# Side-chain changes in a minibinder against a bS18 acetyltransferase

The target was the [ribosomal protein bS18]-alanine N-acetyltransferase from Bacillota, and the binder was a helical protein of 65 residues.

Target sequence: MQMEDIPFICEIEQEAFTTPWTKGAFENELTNNQFAHYMIMDSGGEVAGYGGMWLIMEEAHVTNIAVRDSFRGRKLGERLMRELMKTAAFLGAIRMTLEVRASNYVAQNLYEKVGFRSVGVRRGYYTDNREDAVIMWADLPKRRKDSLGD

Starting design: SNDVKPPIPPLRRILRRLDFKYPGQKKVKELQRILDSQDVFTSEDFKELMKLLAEAVESIKKSLQ

In silico complex, binder last:
């Protein structure tokens, strides 16, 4: 992700979330957050989606992941999640975690498909409607040893 | 003005994890207190939070030596 991508990311944010991140928030992630790693998914010269994470110690914490509405149904969410996991493992993370709305079964099913599992619930987590968050974790293979992409 | 929308939920999650895995870290607990004491965070606040988080992580690393 580069500064020039941020306007398109903000469009996707406004489509995907009730409390979207601002332009300034993404700019701060790129310029002021040494833990942040963000990527875009390009499809046909268009920004189709993005995802980000913070790497702290040996753990990757997903911040946001979204696919533009017009690109849904092309398995881009799975590809983007797998690329985040590969990047995290390459950078030395051994585990990845995220939080997802309890009602977002589509996203939960995607995360389970790529190796996440639910480990708990944080009640009243989302401030807009007091929805619970499902806490999910995935183990990441050591990139350098035997991760031969099966 | 206040156009930073939050990496605050990710930061809360990270601080809970650090507090669980590395108990007794004063810098982690102070960050948690700051997040609990304030509802709105500006861009300047976010910069300071990231600096404090980096200091907390460094403190944890030193305690493991």
């Amino acid at each position: 992700m580069q500064m020039e991508d941020i306007p398109f990311i903000c469009e996707i944010e406004q489509e995907a979330f009730t409390t979207p991140w601002t332009k300034g928030a993404f700019e701060n992630e790129l310029t002021n957050n040494q833990f942040a790693h963000y990527m875009i998914m390009d499809s046909g010269g268009e920004v189709a989606g993005y995802g980000g994470m913070w790497l702290i110690m040996e753990e990757a914490h997903v911040t946001n992941i979204a696919v533009r509405d017009s690109f849904r149904g092309r398995k881009l969410g799975e590809r983007l999640m797998r690329e985040l996991m590969k990047t995290a493992a390459f950078l030395g993370a051994i585990r990845m975690t995220l939080e997802v709305r309890a009602s977002n079964y589509v996203a939960q099913n995607l995360y389970e498909k790529v190796g996440f599992r639910s480990v708990g619930v944080r009640r009243g987590y989302y401030t807009d409607n007091r929805e619970d968050a499902v806490i999910m974790w995935a183990d990441l293979p050591k990139r350098r040893k035997d991760s031969l992409g099966d | 003005s206040n156009d930073v929308k939050p990496p605050i939920p990710p930061l809360r999650r990270i601080l809970r994890r650090l507090d669980f895995k590395y108990p007794g870290q004063k810098k982690v607990k102070e960050l948690q207190r700051i997040l609990d004491s304030q509802d709105v965070f500006t861009s300047e606040d976010f910069k300071e939070l990231m600096k404090l988080l980096a200091e907390a992580v460094e403190s944890i690393k030193k305690s493991l030596q």

The site on the target combined a helix and its flanking loops (W21 to F35) with strands bearing W54, I56, E59 and H61, and the intervening loop residue M57. The binder met this surface mainly through its first and third helices.

All structures were computed, and every effect on binding was a judgment drawn from a predicted interface, without measurement. Each design was built on, and compared with, the best so far, called the parent.

## 1. P7W+R17H

In the binder's first helix, P7 touched target W21, while R17 formed a salt bridge with target E59 and lay against H61 and W137, near the like-charged R95. The variant was predicted to bind more tightly and became the parent.

W7 reached further, to target A25, E29, Y38 and W54, and hydrogen-bonded to the A25 backbone. H17 kept the arginine's partners, now hydrogen-bonding to E59, without the repulsion from R95. Broader packing, charge relief or both could have helped.

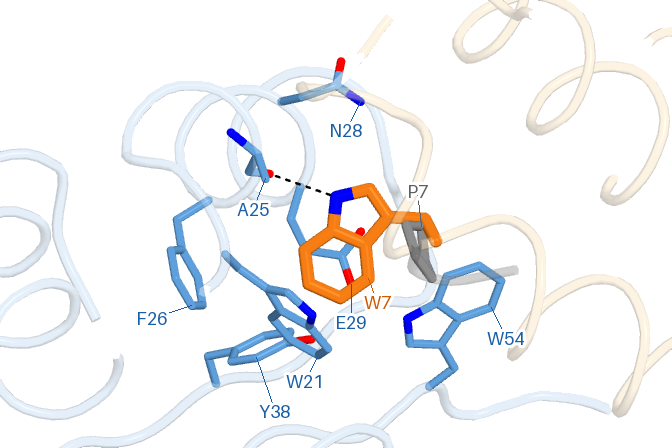
P7W among target W21, A25, E29, Y38 and W54, with the old side chain gray, the new one orange and target residues blue. In every panel, a dashed line is a polar contact in that particular model; a bond that most other predictions lack is treated as absent in the text.

## 2. K21E+F46M

Binder K21 paired with target E59 near R95, and F46, in the third helix, rested on target N28, N32 and N33. Relative to the parent, the changes weakened the predicted association.

E21 found no stable partner, and M46 only grazed target N33. Losing either the salt bridge or the broad aromatic face could account for this.

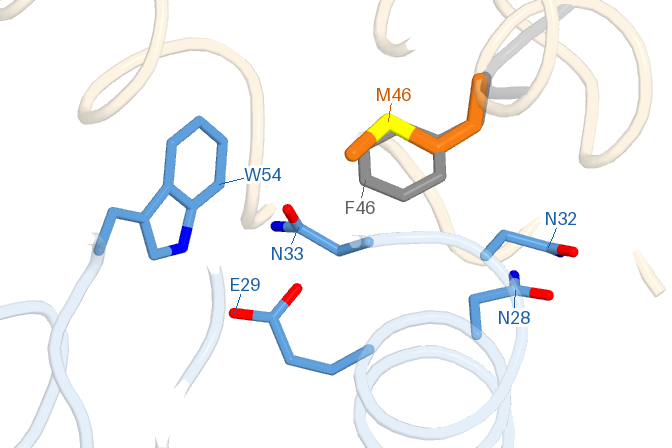
F46M beside target N28, N32 and N33.

## 3. L11F+L53K

Binder L11, in the first helix, touched target W54, and L53, in the third, touched target F35. Together the changes greatly impaired predicted binding.

The complex could not be modelled with confidence. Added bulk or a charge against this aromatic surface might have been responsible.

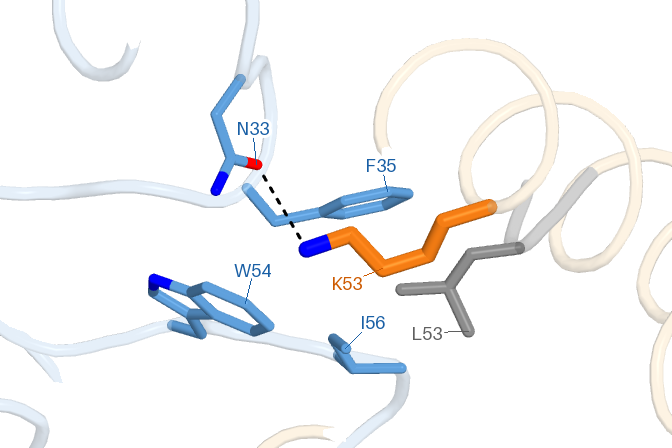
L53K near target F35, W54 and I56.

## 4. L53F

Here the binder leucine against target F35 was changed alone. The prediction was that phenylalanine likely disfavored complex formation.

F53 touched target F35, W54 and I56, but binder L18 lost I56 and W7 lost its hydrogen bond to target A25. The larger ring may have won its contacts by displacing other parts of the binder.

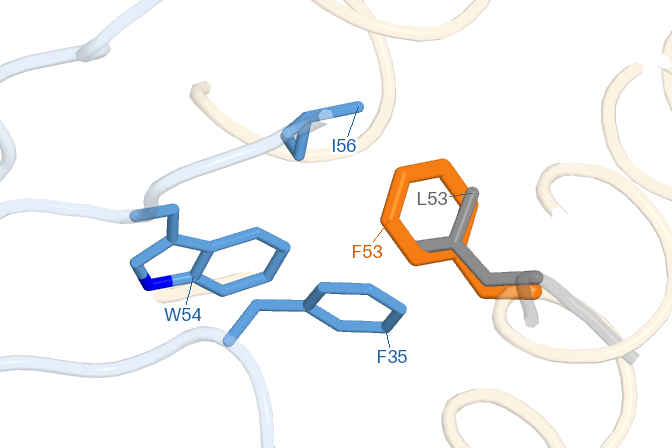
L53F with target F35, W54 and I56.

## 5. K21Y+K47H

Binder K21 supplied the salt bridge to target E59, and K47, in the third helix, lay against target N32. The computed call was a large loss of binding.

Y21 held no lasting contact, H47 merely brushed target N32, and binder D3 lost its contacts. Tyrosine could not replace the charge pairing, although K47H may have shared the cost.

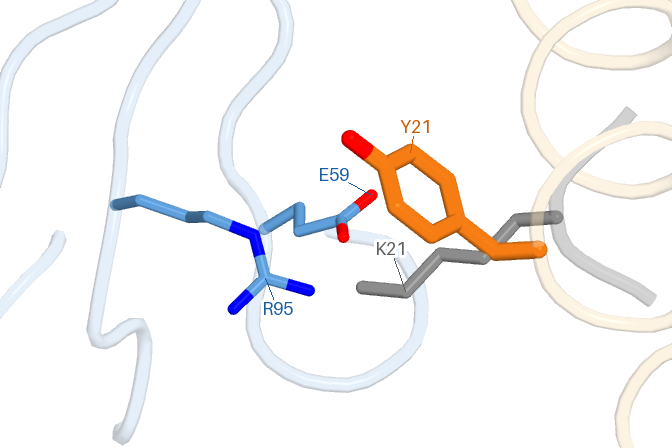
K21Y near target E59 and R95.

## 6. I14Q

Binder I14 sat in the first helix against target W54, I56 and H61. Taken on its own, I14Q appeared to disfavor modelled binding strongly.

Q14 retained these neighbors and added a hydrogen bond to H61, so local contacts did not readily explain the drop. Further away, binder W7 lost target A25 and D3 lost target G24, suggesting that the binder had shifted.

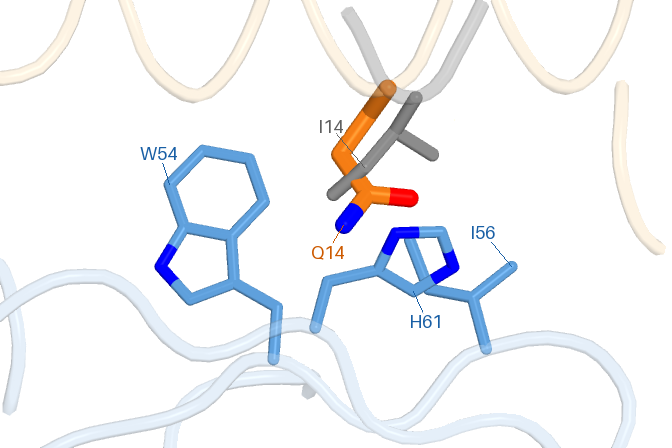
I14Q against target W54, I56 and H61.

## 7. D3A

In the binder's N-terminal loop, D3 hydrogen-bonded to target T22 and touched G24. The alanine variant was expected to bind less tightly than the parent.

A3 made no persistent contact, and binder W7 separated from target W21 and A25. The aspartate probably helped tether this end of the binder.

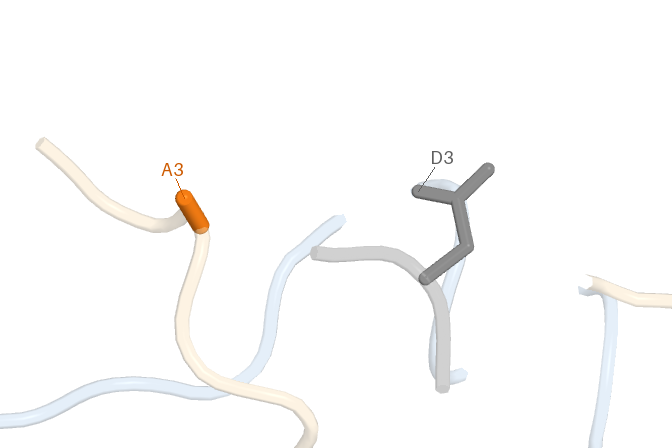
D3A, with the old binder laid onto the new pose and no target residue close enough to draw.

## 8. L18E

Binder L18, in the first helix, lay against target I56. Relative to the parent, L18E greatly weakened the computed association.

No reliable pose emerged. A carboxylate is costly to remove from water, and the nonpolar I56 presumably offered nothing in compensation.

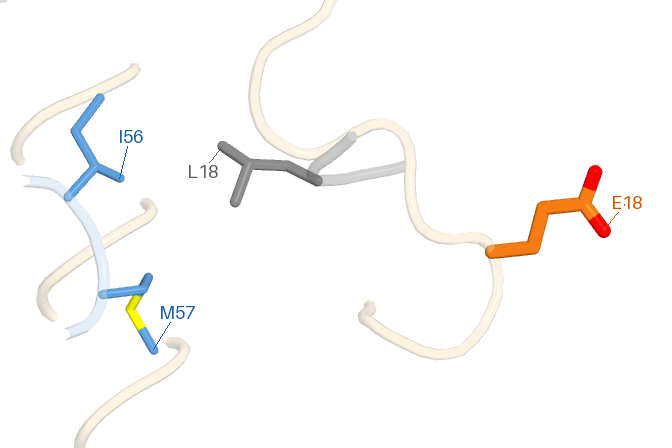
L18E laid onto the parent's pose, near target I56 and M57.

## 9. V57I

Binder V57, in the third helix, only skimmed target I56 and M57. Isoleucine left predicted binding about the same, and the parent was kept.

I57 made fuller contact with both and reached target F35, while binder Y22 lost target M57. Gain and loss may have cancelled.

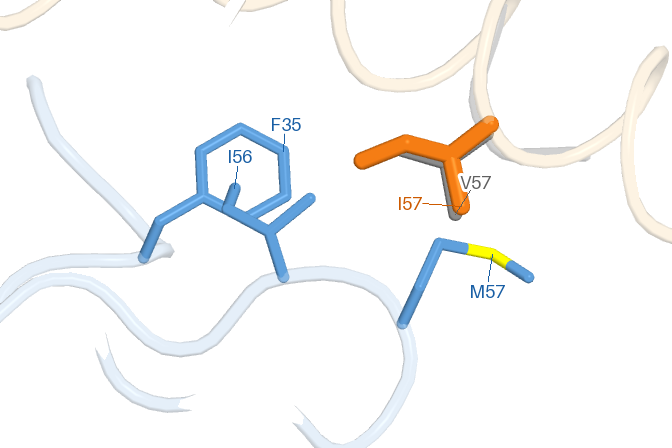
V57I with target F35, I56 and M57.

## 10. L11W

The binder leucine resting on target W54 was replaced by tryptophan. In the model, this likely disfavored complex formation.

W11 still touched W54, and binder P10 gained target W21, W54 and T63, but D3's contacts and the hydrogen bond from W7 disappeared. The bulky indole may have repositioned the first helix.

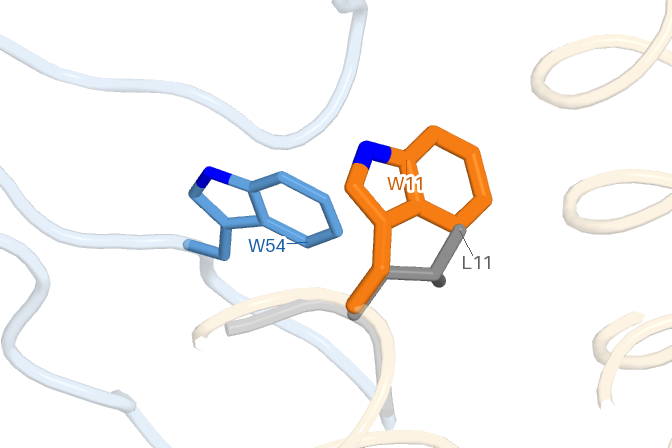
L11W beside target W54.

## 11. D3L

Binder D3, which engaged target T22 and G24, was next changed to leucine. The predicted call for binding was a loss.

Like alanine, leucine found no stable partner, and binder W7 again left target W21 and A25. Greater nonpolar surface was apparently no substitute for the acidic side chain.

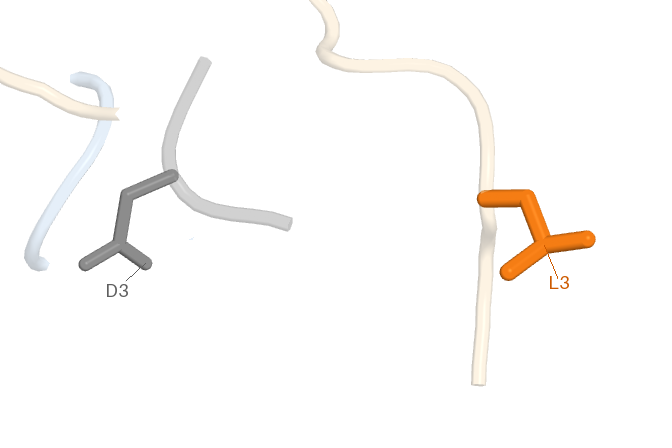
D3L, with the old binder laid onto the new pose and no target residue near enough to show.

## 12. Y22A

Binder Y22, in the loop after the first helix, rested against target M57. By itself, Y22A appeared highly unfavorable to computed binding.

A22 did not hold M57, and the distant binder D3 lost target T22 and G24. Aromatic rings pair well with methionine, and this one may have steadied the whole pose.

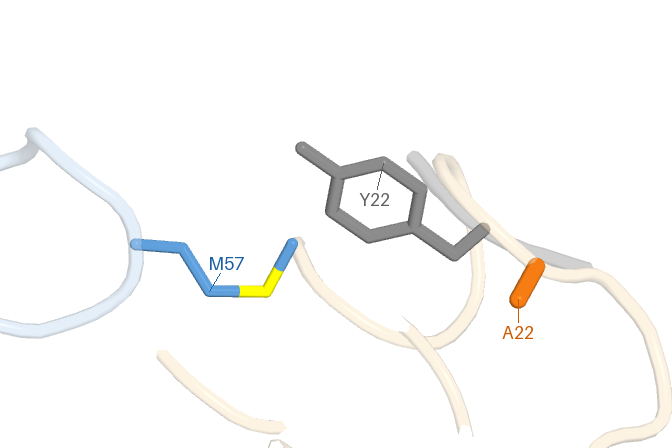
Y22A near target M57.

## 13. W7L

Binder W7 spanned target W21, A25, E29, Y38 and W54 and hydrogen-bonded to the A25 backbone. The leucine variant was predicted to bind more tightly and became the new parent.

L7 touched only target W21, A25 and E29. However, binder D3 exchanged its earlier hydrogen bond for backbone-mediated ones to target T22 and A25, and V4 reached target N28. The smaller side chain probably let the N-terminal loop settle against the target helix.

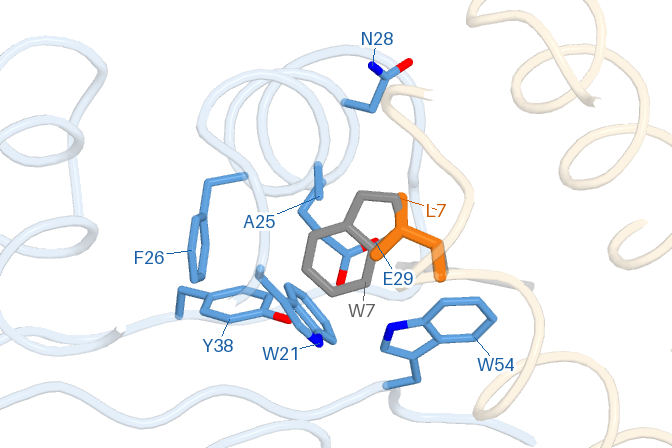
W7L among target W21, A25, E29, Y38 and W54.

## 14. K21L+A54P

Binder K21 was paired with target E59, and A54, in the third helix, lightly touched target Q34 and F35. The changes sharply weakened the modelled association relative to the parent.

L21 touched E59 without a salt bridge. P54 pressed against Q34 and F35, but binder S43 lost its hydrogen bond to target N28. Proline may have distorted the helix, an effect not separable from the lost charge.

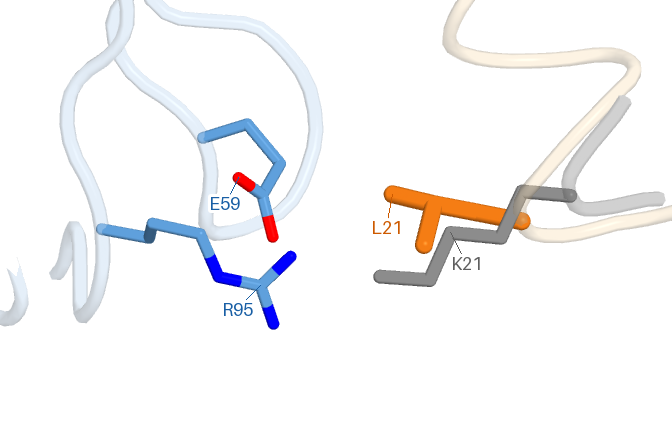
K21L near target E59 and R95.

## 15. D3E+I14E

Binder D3 engaged target T22, G24 and A25, while I14 lay against target W54, I56 and H61. The pair did not appreciably move predicted binding, and the parent was retained.

E3 preserved the aspartate's contacts, whereas E14 kept only I56. The contacts did not explain why glutamate was tolerated where glutamine had been costly. The different parent or D3E may have compensated, so position 14 could not be called strictly hydrophobic.

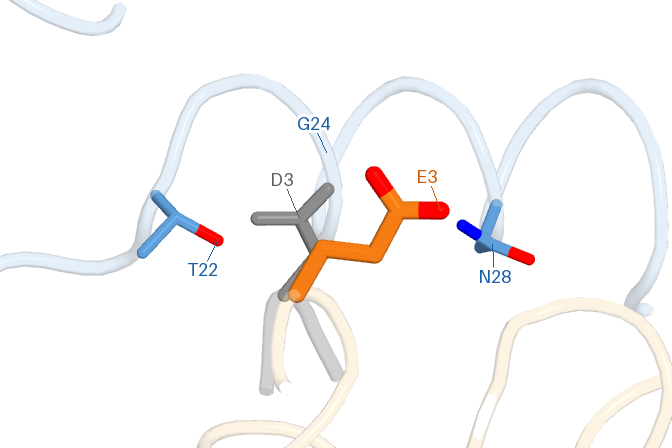
D3E beside target T22, G24 and N28.

## 16. L53Y

In this parent, binder L53 touched target F35 and W54. Tyrosine was judged likely to disfavor the predicted complex strongly.

Y53 traded W54 for I56, binder R13 lost its hydrogen bond to the target V62 backbone, and Y22 left target M57. As with phenylalanine, the ring seemed too bulky, and the hydroxyl may have added a burial cost.

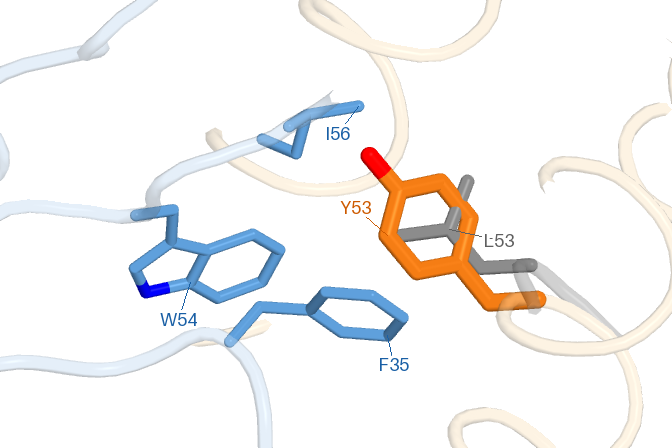
L53Y with target F35, W54 and I56.

## 17. Y22G

The binder tyrosine against target M57 was reduced to glycine. The computed binding call was a loss.

G22 had no enduring target contact, again suggesting that the ring mattered. The penalty was milder than for alanine, though the parents differed.

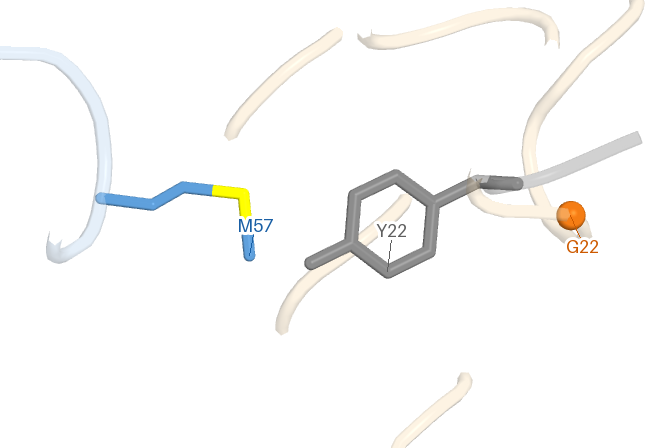
Y22G near target M57.

## 18. K61V

Binder K61, late in the third helix, touched target M57. On its own, K61V appeared neutral for predicted binding and was not carried forward.

V61 kept the contact, which probably depended on the lysine's hydrocarbon portion more than its charge.

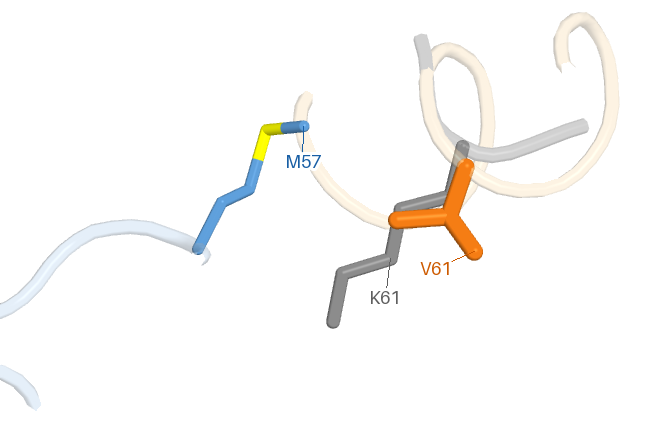
K61V beside target M57.

## 19. L11Q+K61G

Binder L11 lay on target W54, and K61 on target M57. The variant was expected to bind far less tightly than the parent.

Q11 still touched W54 and hydrogen-bonded to target E29, but G61 lost M57 and binder D3 lost its anchoring contacts. Polarity beside W54, a helix loosened by glycine, or both may have been responsible.

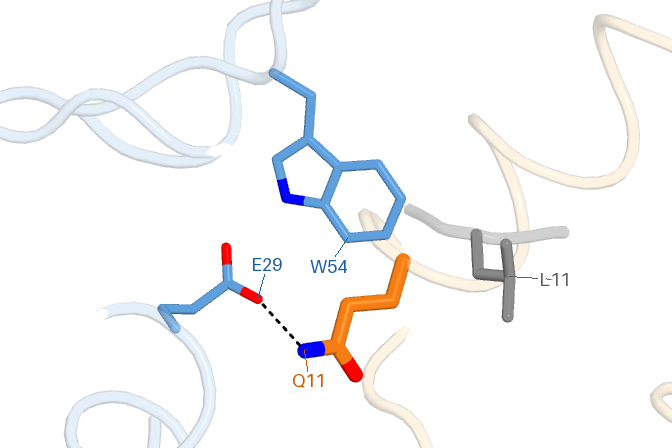
L11Q with target E29 and W54.

## The resulting design

Design 13 was the best overall, differing from the start by P7L+R17H. Its modelled interface was confident, and its predicted binding was far better than that of the starting design.

Final sequence: SNDVKPLIPPLRRILRHLDFKYPGQKKVKELQRILDSQDVFTSEDFKELMKLLAEAVESIKKSLQ

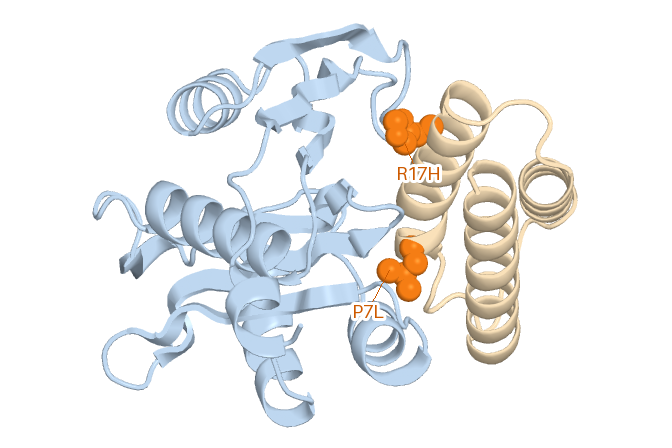
The final complex, with the target pale blue, the binder pale orange and side chains that differ from the start as orange spheres.

## What the target wants from a binder

The predictions favored medium-sized aliphatic side chains on the target's nonpolar surface: binder L7 against target W21 and A25, L11 and L53 around target W54 and F35, and L18 on target I56. Isoleucine remained the safest choice at binder position 14. Target M57 was best met by binder Y22, while positions 57 and 61 tolerated isoleucine and valine, respectively.

Among polar contacts, the predictions favored an acidic residue at binder position 3, near target T22, and supported H17 and K21 beside target E59, although neither was tested alone. Binder R13, paired with target E99, was never varied, and F46 and K47, along the target helix, were changed only alongside position 21.

The models argued against aromatic bulk at binder positions 11 and 53, an acid at 18, glutamine at 14, truncation at 22 and nonpolar residues at 3. Extra local contacts were a poor guide to predicted binding when they came at the expense of contacts elsewhere.